Client: Which surface of the bacterial transcriptional regulator MraZ does this minibinder cover?

Target: MTPVSTNGQIFYNSLYRHGVDDKRRVQIPAKWRPESGEIQFTLIIWPRGGQRDACLLALPPEQWAALVEKLKAMPLADPKAEALRRLVGTKSDQVALDKVGRICIPESMAKAAAIDREAVLVGLVDRFQIWNPERYDSVSTFDEQLTTEAFQLI

Starting binder: NNNSSGASALLQSIKQIIRDLAKNIQENKGLTKEERVYQLDALLWLAGFFTDDEELIELVRKAYEKAKAQ

Here is the predicted structure of the unmutated complex.
Amino acid sequence: MTPVSTNGQIFYNSLYRHGVDDKRRVQIPAKWRPESGEIQFTLIIWPRGGQRDACLLALPPEQWAALVEKLKAMPLADPKAEALRRLVGTKSDQVALDKVGRICIPESMAKAAAIDREAVLVGLVDRFQIWNPERYDSVSTFDEQLTTEAFQLI
Amino acid sequence: NNNSSGASALLQSIKQIIRDLAKNIQENKGLTKEERVYQLDALLWLAGFFTDDEELIELVRKAYEKAKAQ
């Protein structure tokens, strides 16, 4: 039958808990990896909701390219646009899958996100996050309380 | 830990830059309608990274919708 071209689009569904080795390597779930096994993610230090706790936001190549395109759309002469590009550039790093489907988290990012021996990988459909487990449990409890309060107002 | 404090300060700086850009783009009389809409649409996409900050997103969305209605 006529072959259907898949555009290689990956959806980052679900939540996974994986160990982190002493070289800061963490397994990326098989469903989040391209069939070729080759991909670079861009990690960005990402504090949530103005709290001091940070996670790592992981952008696949198409999301990183989209971010770059939007940054380029900003007015070139505006010092705020330059500052935004500088902040994004200096607070991000690219990491590649290794042959067994792991990434190596840069040491400064692991420290900022308090990632030590275990990480929670949280799917956001078109990107994912990497969390310290205790931080994530705290955040998910807060989100649940907020949802409950909203239902009480109805 | 200075890294955690620095990350929170970075986030607040990015949000403030987005607010400032929305204002600057709205007030730039040298832009055509099409250029203003294009820049605000891109800024709205960037603001969408802050899914838990509805005020920031709405601020940029209102600027975008106003530019479209010109």

Consultant: Two binder helices lie across the target's helical stretches A66 to A73 and K80 to K91, the loop between them, and strand residues including W46 and L57. Nonpolar side chains such as the target's L67, M74 and L84 sit among charged ones such as K70, D78 and K80. All structures and binding effects here are predicted, not measured.

Client: What does L11V+S13T do to the starting binder? L11 rests on the target's P47, and S13 grazes its L87.

Consultant: The design scores about level with the start, which remains the parent sequence. V11 and T13 keep those contacts, so a smaller nonpolar side chain seems sufficient beside P47.

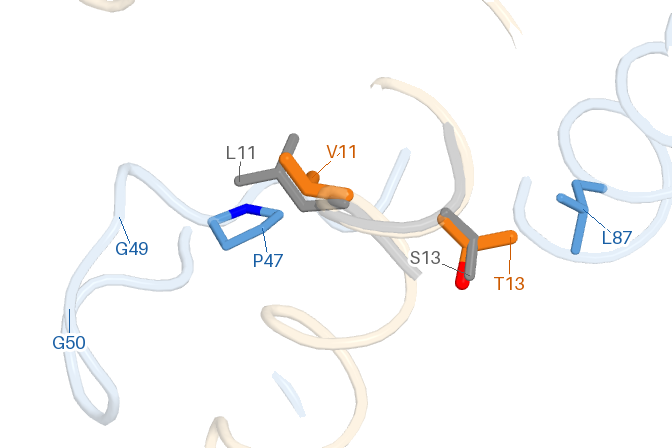
L11V+S13T near the target's P47 and L87, with old side chains gray, new ones orange and target residues blue. Here and below, any dashes link polar atoms that lie close in one sampled model; the discussion ignores those that don't recur across predictions.

Client: And S4V+A42K? S4 brushes the target's R52, while A42 sits against its K70.

Consultant: Computed binding drops sharply, and the design has no reliable placement. A long, positive lysine may crowd and repel the target's K70, though S4V could contribute.

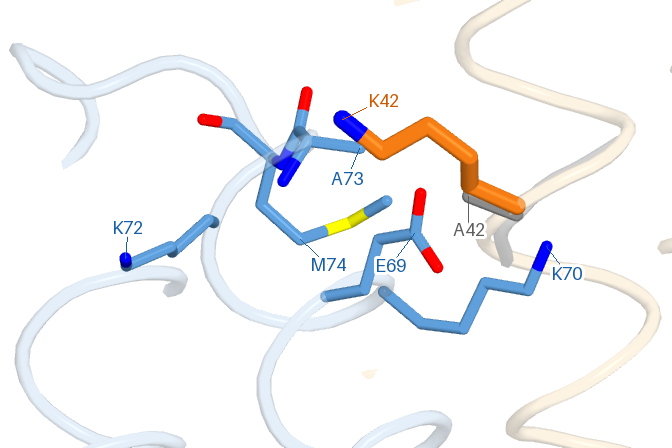
A42K overlaid on the parent pose, near the target's K70 and A73.

Client: In S8E+L43F, S8 hydrogen-bonds to the target's G50 backbone, and L43 touches its M74. What happens?

Consultant: The modelled interface improves greatly, making this the parent sequence. E8 has no lasting target contact, F43 stays on M74, and the binder's I14, N24 and F50 gain packing against the target's L87, D78 and L84, respectively. The helices may seat more snugly, but neither mutation can be credited alone.

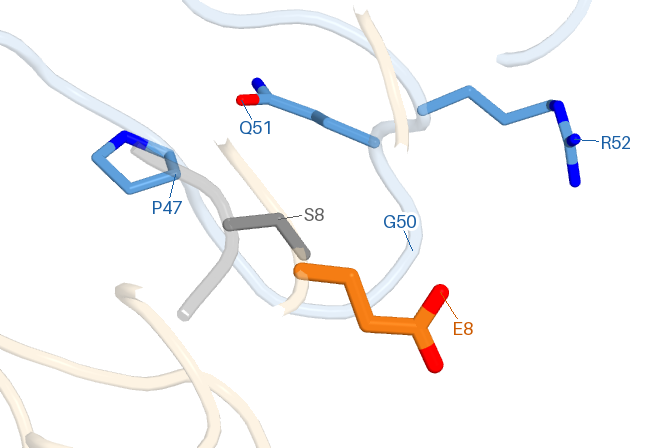
S8E beside the target's G50, Q51 and R52.

Client: How about I17S+L21A? I17 meets the target's A83 and L84, and L21 nestles among its M74, P75, D78, K80 and A81.

Consultant: That scores far below the parent sequence, with no dependable binding position. Shortening two neighbouring nonpolar side chains probably leaves this patch poorly filled.

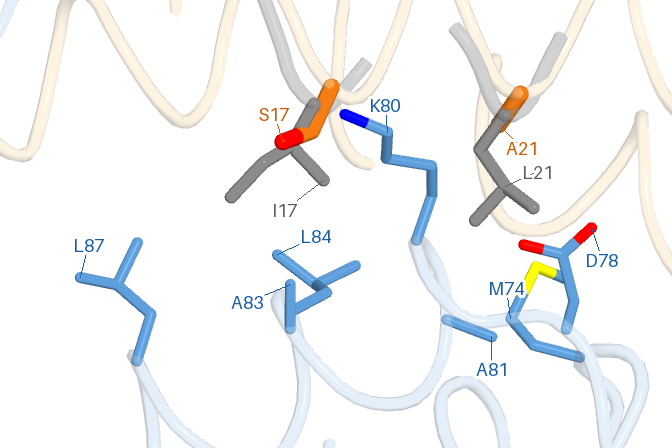
I17S+L21A overlaid on the parent pose, near the target's M74, A81 and L84.

Client: What of D20G+F49A? D20 forms a salt bridge with the target's K80, and F49 lies against its W46, L57, L59 and L67.

Consultant: The pair is expected to reduce affinity greatly, and the docking becomes uncertain. Losing a charge pair, removing a ring from a hydrophobic pocket and loosening a helix with glycine could all matter.

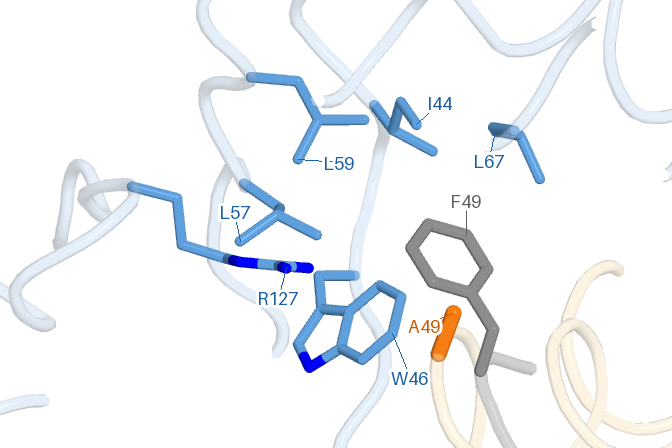
F49A among the target's W46, L57, L59 and L67.

Client: Take L21I+A42G. L21 fills the target's patch around M74 and A81, while A42 now only skims its K70, A73 and M74.

Consultant: The modelled interface deteriorates badly, leaving no clear pose. Isoleucine branches closer to the backbone than leucine and may fit poorly, while glycine may destabilize the second helix.

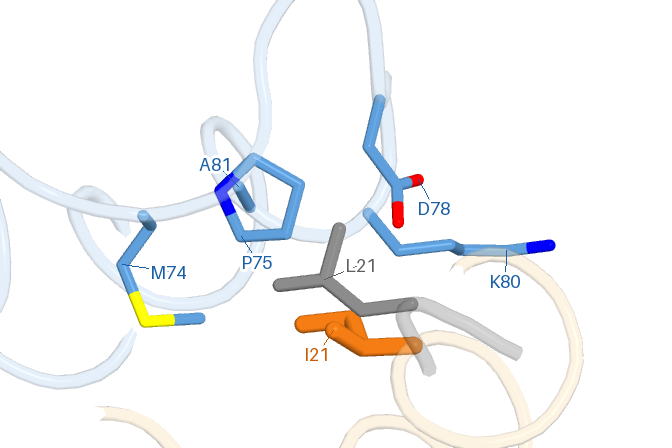
L21I near the target's M74, P75 and A81.

Client: What about L11F+F49Y, with L11 on the target's P47 and F49 in the pocket by its L57 and L67?

Consultant: Computed binding goes down steeply, and no trustworthy arrangement emerges. Tyrosine's hydroxyl may be unwelcome among leucines, or F11 may be too bulky.

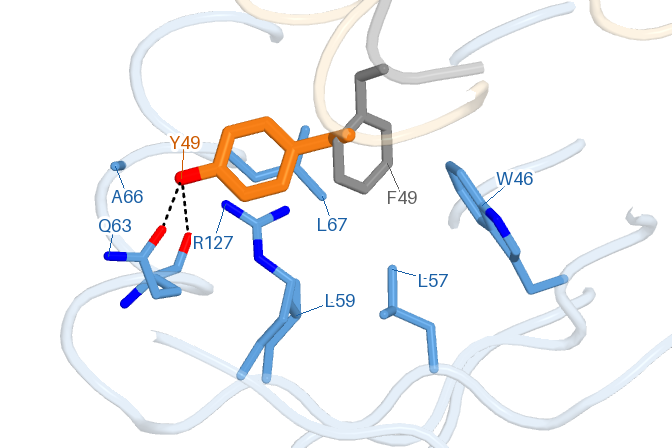
F49Y near the target's W46, L57 and L67.

Client: And N28D+F50M? N28 is a loop residue without a lasting target contact, while F50 touches the target's W46, L67, L84 and V88.

Consultant: This design scores above the parent sequence and replaces it. D28 also stays clear of the target. M50 keeps W46 and L84 and adds a backbone hydrogen bond to W46, while the binder's G48 and F49 make backbone hydrogen bonds to the target's R48.

The binder's I14 trades the target's L87 for W46, I17 loosens from L84, and F49 leaves W46. The new bonds may outweigh the lost packing, though D28 could also help.

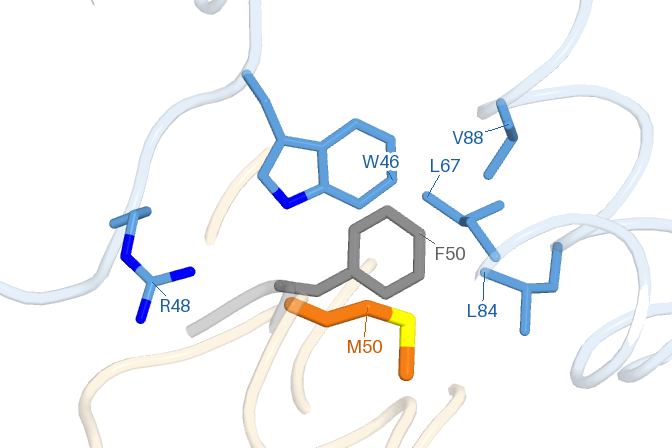
F50M near the target's W46, R48 and L84.

Client: What does I17Y+D52Q do? I17 now lightly touches the target's K80, A83, L84 and L87, and D52 forms a salt bridge with its R48.

Consultant: Predicted affinity falls heavily, with the binder's position unresolved. Glutamine lacks the charge to pair with R48, and tyrosine may not fit where isoleucine does.

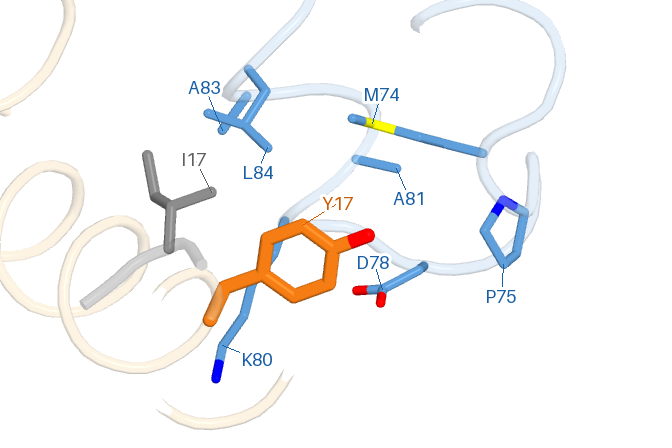
I17Y near the target's K80, A83 and L84.

Client: How does I17A+F49V fare? I17 has those same light contacts, while F49 touches the target's L57 and L67 and bonds to its R48 through the backbone.

Consultant: It scores far below the parent sequence and finds no convincing placement. Both replacements are nonpolar but smaller, so lost filling is a plausible cause.

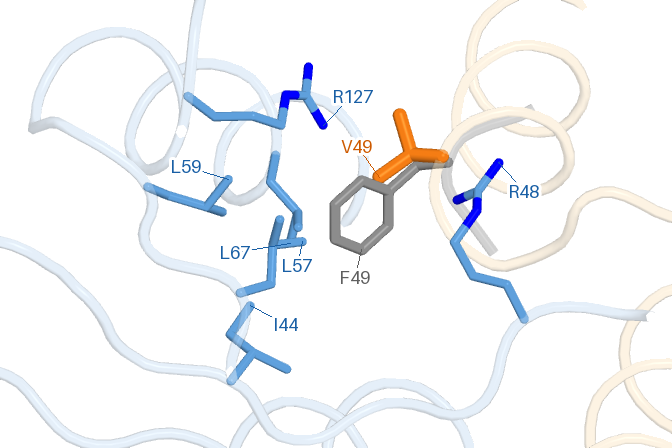
F49V overlaid on the parent pose, near the target's R48, L57 and L67.

Client: Consider L31A+M50F. L31, in the binder's loop, makes no lasting target contact, while M50 meets the target's W46 and L84.

Consultant: The modelled interface deteriorates severely, and the pose is uncertain. Phenylalanine has already fitted at 50 in earlier parent sequences, so suspicion falls on L31A. That leucine may support the binder's own fold, which target contacts cannot show.

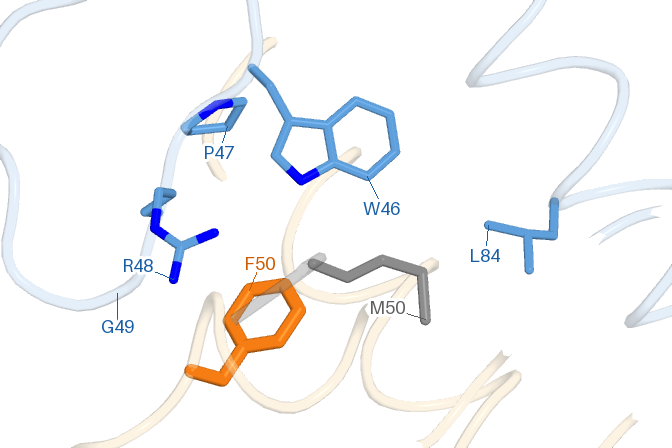
M50F overlaid on the parent pose, near the target's W46 and L84.

Client: And L11T+L21A? L11 now lies against the target's G49, and L21 still occupies the patch around its M74 and A81.

Consultant: Computed binding goes down a long way, without a settled pose. As with the earlier L21A, the patch is probably underfilled, and threonine adds polarity at 11.

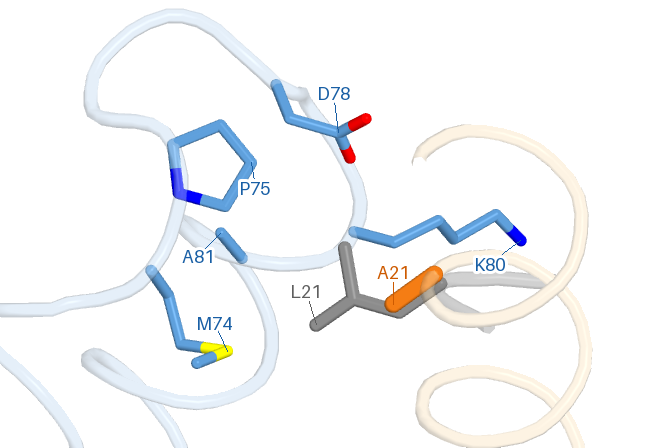
L21A overlaid on the parent pose, near the target's M74, P75 and A81.

Client: What happens with Y38K+F49I? Y38 rests on the target's A73, and F49 on its L57 and L67.

Consultant: They are expected to reduce affinity strongly, and the docking is unreliable. Every replacement of F49 so far accompanies a large drop, suggesting the pocket prefers a flat, nonpolar ring. Each has a partner mutation, though, and here losing Y38's ring could matter too.

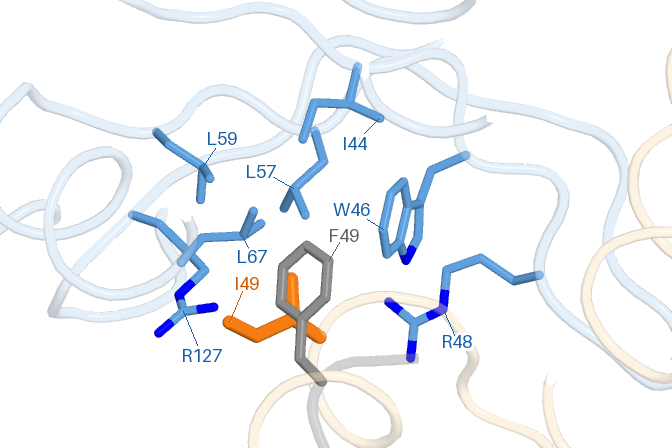
F49I near the target's W46, L57 and L67.

Client: How about L11S+M50E, where L11 touches the target's G49, and M50 its W46 and L84?

Consultant: The design scores far below the parent sequence, with no well-defined pose. Glutamate would bring a charge into a greasy site, which is probably costly, and serine gives up nonpolar surface.

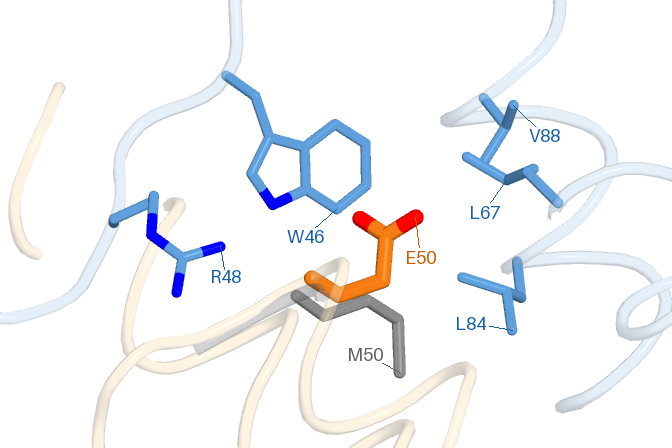
M50E overlaid on the parent pose, near the target's W46, L84 and V88.

Client: What about F43L+M50F? F43 contacts the target's M74, and M50 its W46 and L84.

Consultant: Computed binding goes up, and this becomes the parent sequence. L43 keeps M74, while F50 loses the backbone bond but touches W46, L84 and V88. The binder's I14 and I17 settle on the target's L84, and F49 regains W46. Meanwhile I14 leaves the target's W46 and P47, and L21 leaves its P75.

Fuller packing around L84 may explain the gain. Since M50F is tolerated here, L31A looks more likely to be behind the earlier drop, although position 43 differs too.

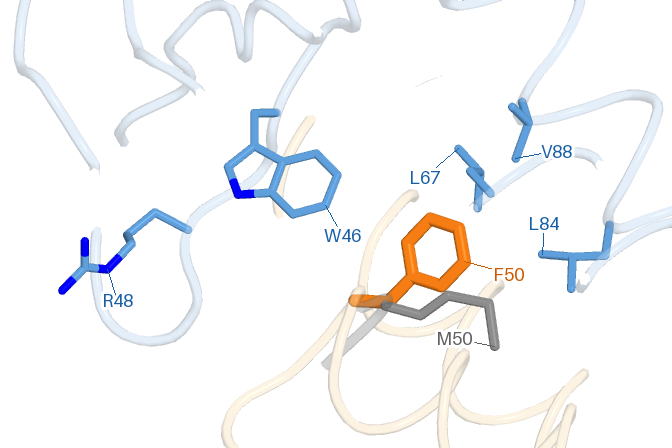
M50F near the target's W46, L84 and V88.

Client: And A42V+F50K? A42 lies against the target's K70, and F50 against its W46, L84 and V88.

Consultant: The modelled interface deteriorates drastically, and the binder cannot be placed with confidence. Lysine, like glutamate, probably suits that hydrophobic site poorly. Valine may also crowd position 42 or weaken the helix.

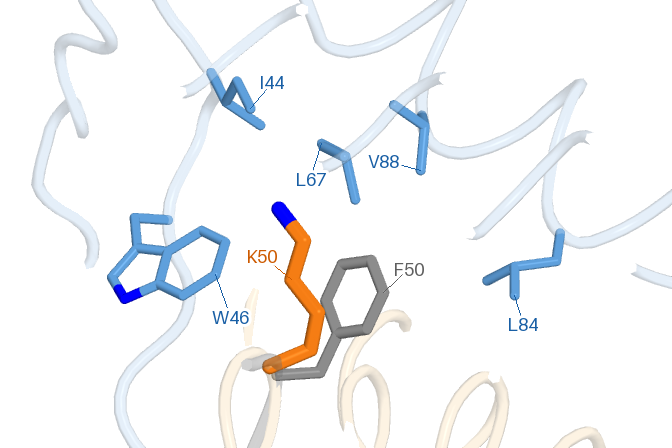
F50K overlaid on the parent pose, near the target's W46, L84 and V88.

Client: What does N24R+I25L do? N24 hydrogen-bonds to the target's D78, and I25 touches its P75.

Consultant: Predicted affinity drops steeply, leaving the pose in doubt. Arginine complements D78 in charge, but may be too long to replace asparagine's bond, and the target's K80 is nearby. Leucine's different shape could also contribute.

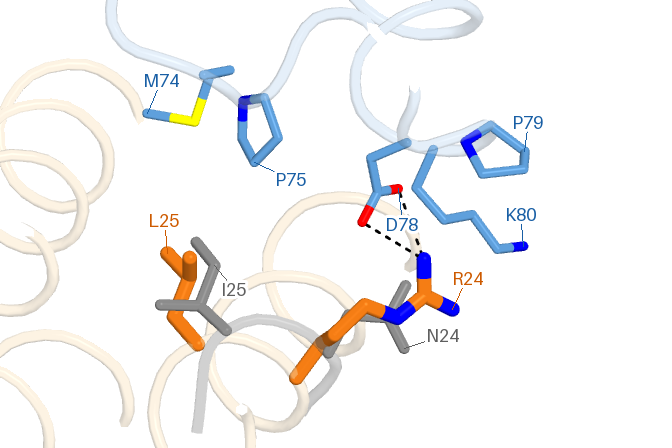
N24R+I25L near the target's P75, D78 and K80.

Client: How does E8S+W45Y fare? E8 has no lasting target contact, while W45 spans the target's A66, L67 and K70.

Consultant: It scores far below the parent sequence. S8 does not recover its original hydrogen bond, and Y45 keeps L67 and K70 but loses A66. The binder's I14 and F50 also leave the target's L84, and L21 leaves its M74. The smaller ring may unsettle the packing, but losing E8 could matter as well.

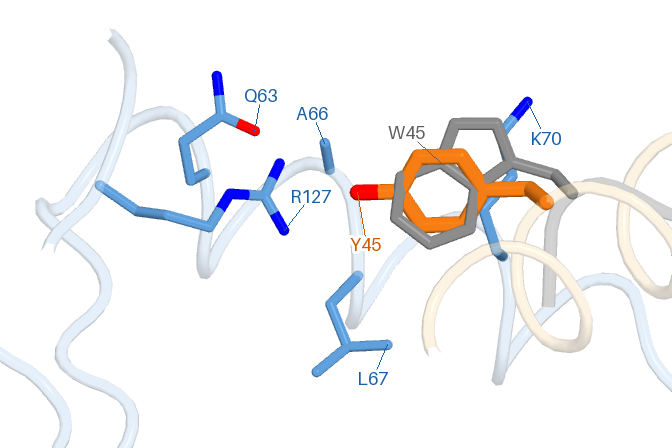
W45Y near the target's A66, L67 and K70.

Client: Which design is best overall?

Consultant: The one produced by F43L+M50F, which scores far above the start and has a confidently predicted interface.

Final binder: NNNSSGAEALLQSIKQIIRDLAKNIQEDKGLTKEERVYQLDALLWLAGFFTDDEELIELVRKAYEKAKAQ

Those two mutations restore starting residues, so the net change is S8E+N28D. Neither new residue holds a steady contact with the target, so direct contacts do not explain the gain.

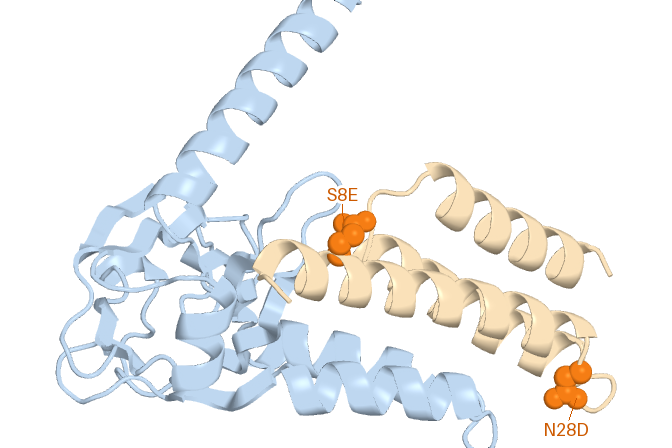
The final complex, with the target pale blue, the binder pale orange and the side chains changed by S8E+N28D as orange spheres.

Client: So what does this target want from a binder?

Consultant: The predictions favor a broad nonpolar face with polar contacts at its edge. On the binder's second helix, that means phenylalanine at 49 for the target's W46, L57 and L67, phenylalanine or methionine at 50 for its W46 and L84, and tryptophan at 45 across its A66 to K70. Alanine suits 42, and leucine or phenylalanine suits 43.

On the first helix, they favor leucine or valine at 11, isoleucine at 17 and leucine at 21, with D20 and N24 meeting the target's K80 and D78. Away from the contacts, they favor keeping E8, D28 and L31.

They disfavor charge at 50, glycine within the helices, larger residues at 42, and shrinking or reshaping 17, 21 and 49. Because every design changes two residues, each single-position preference remains an inference.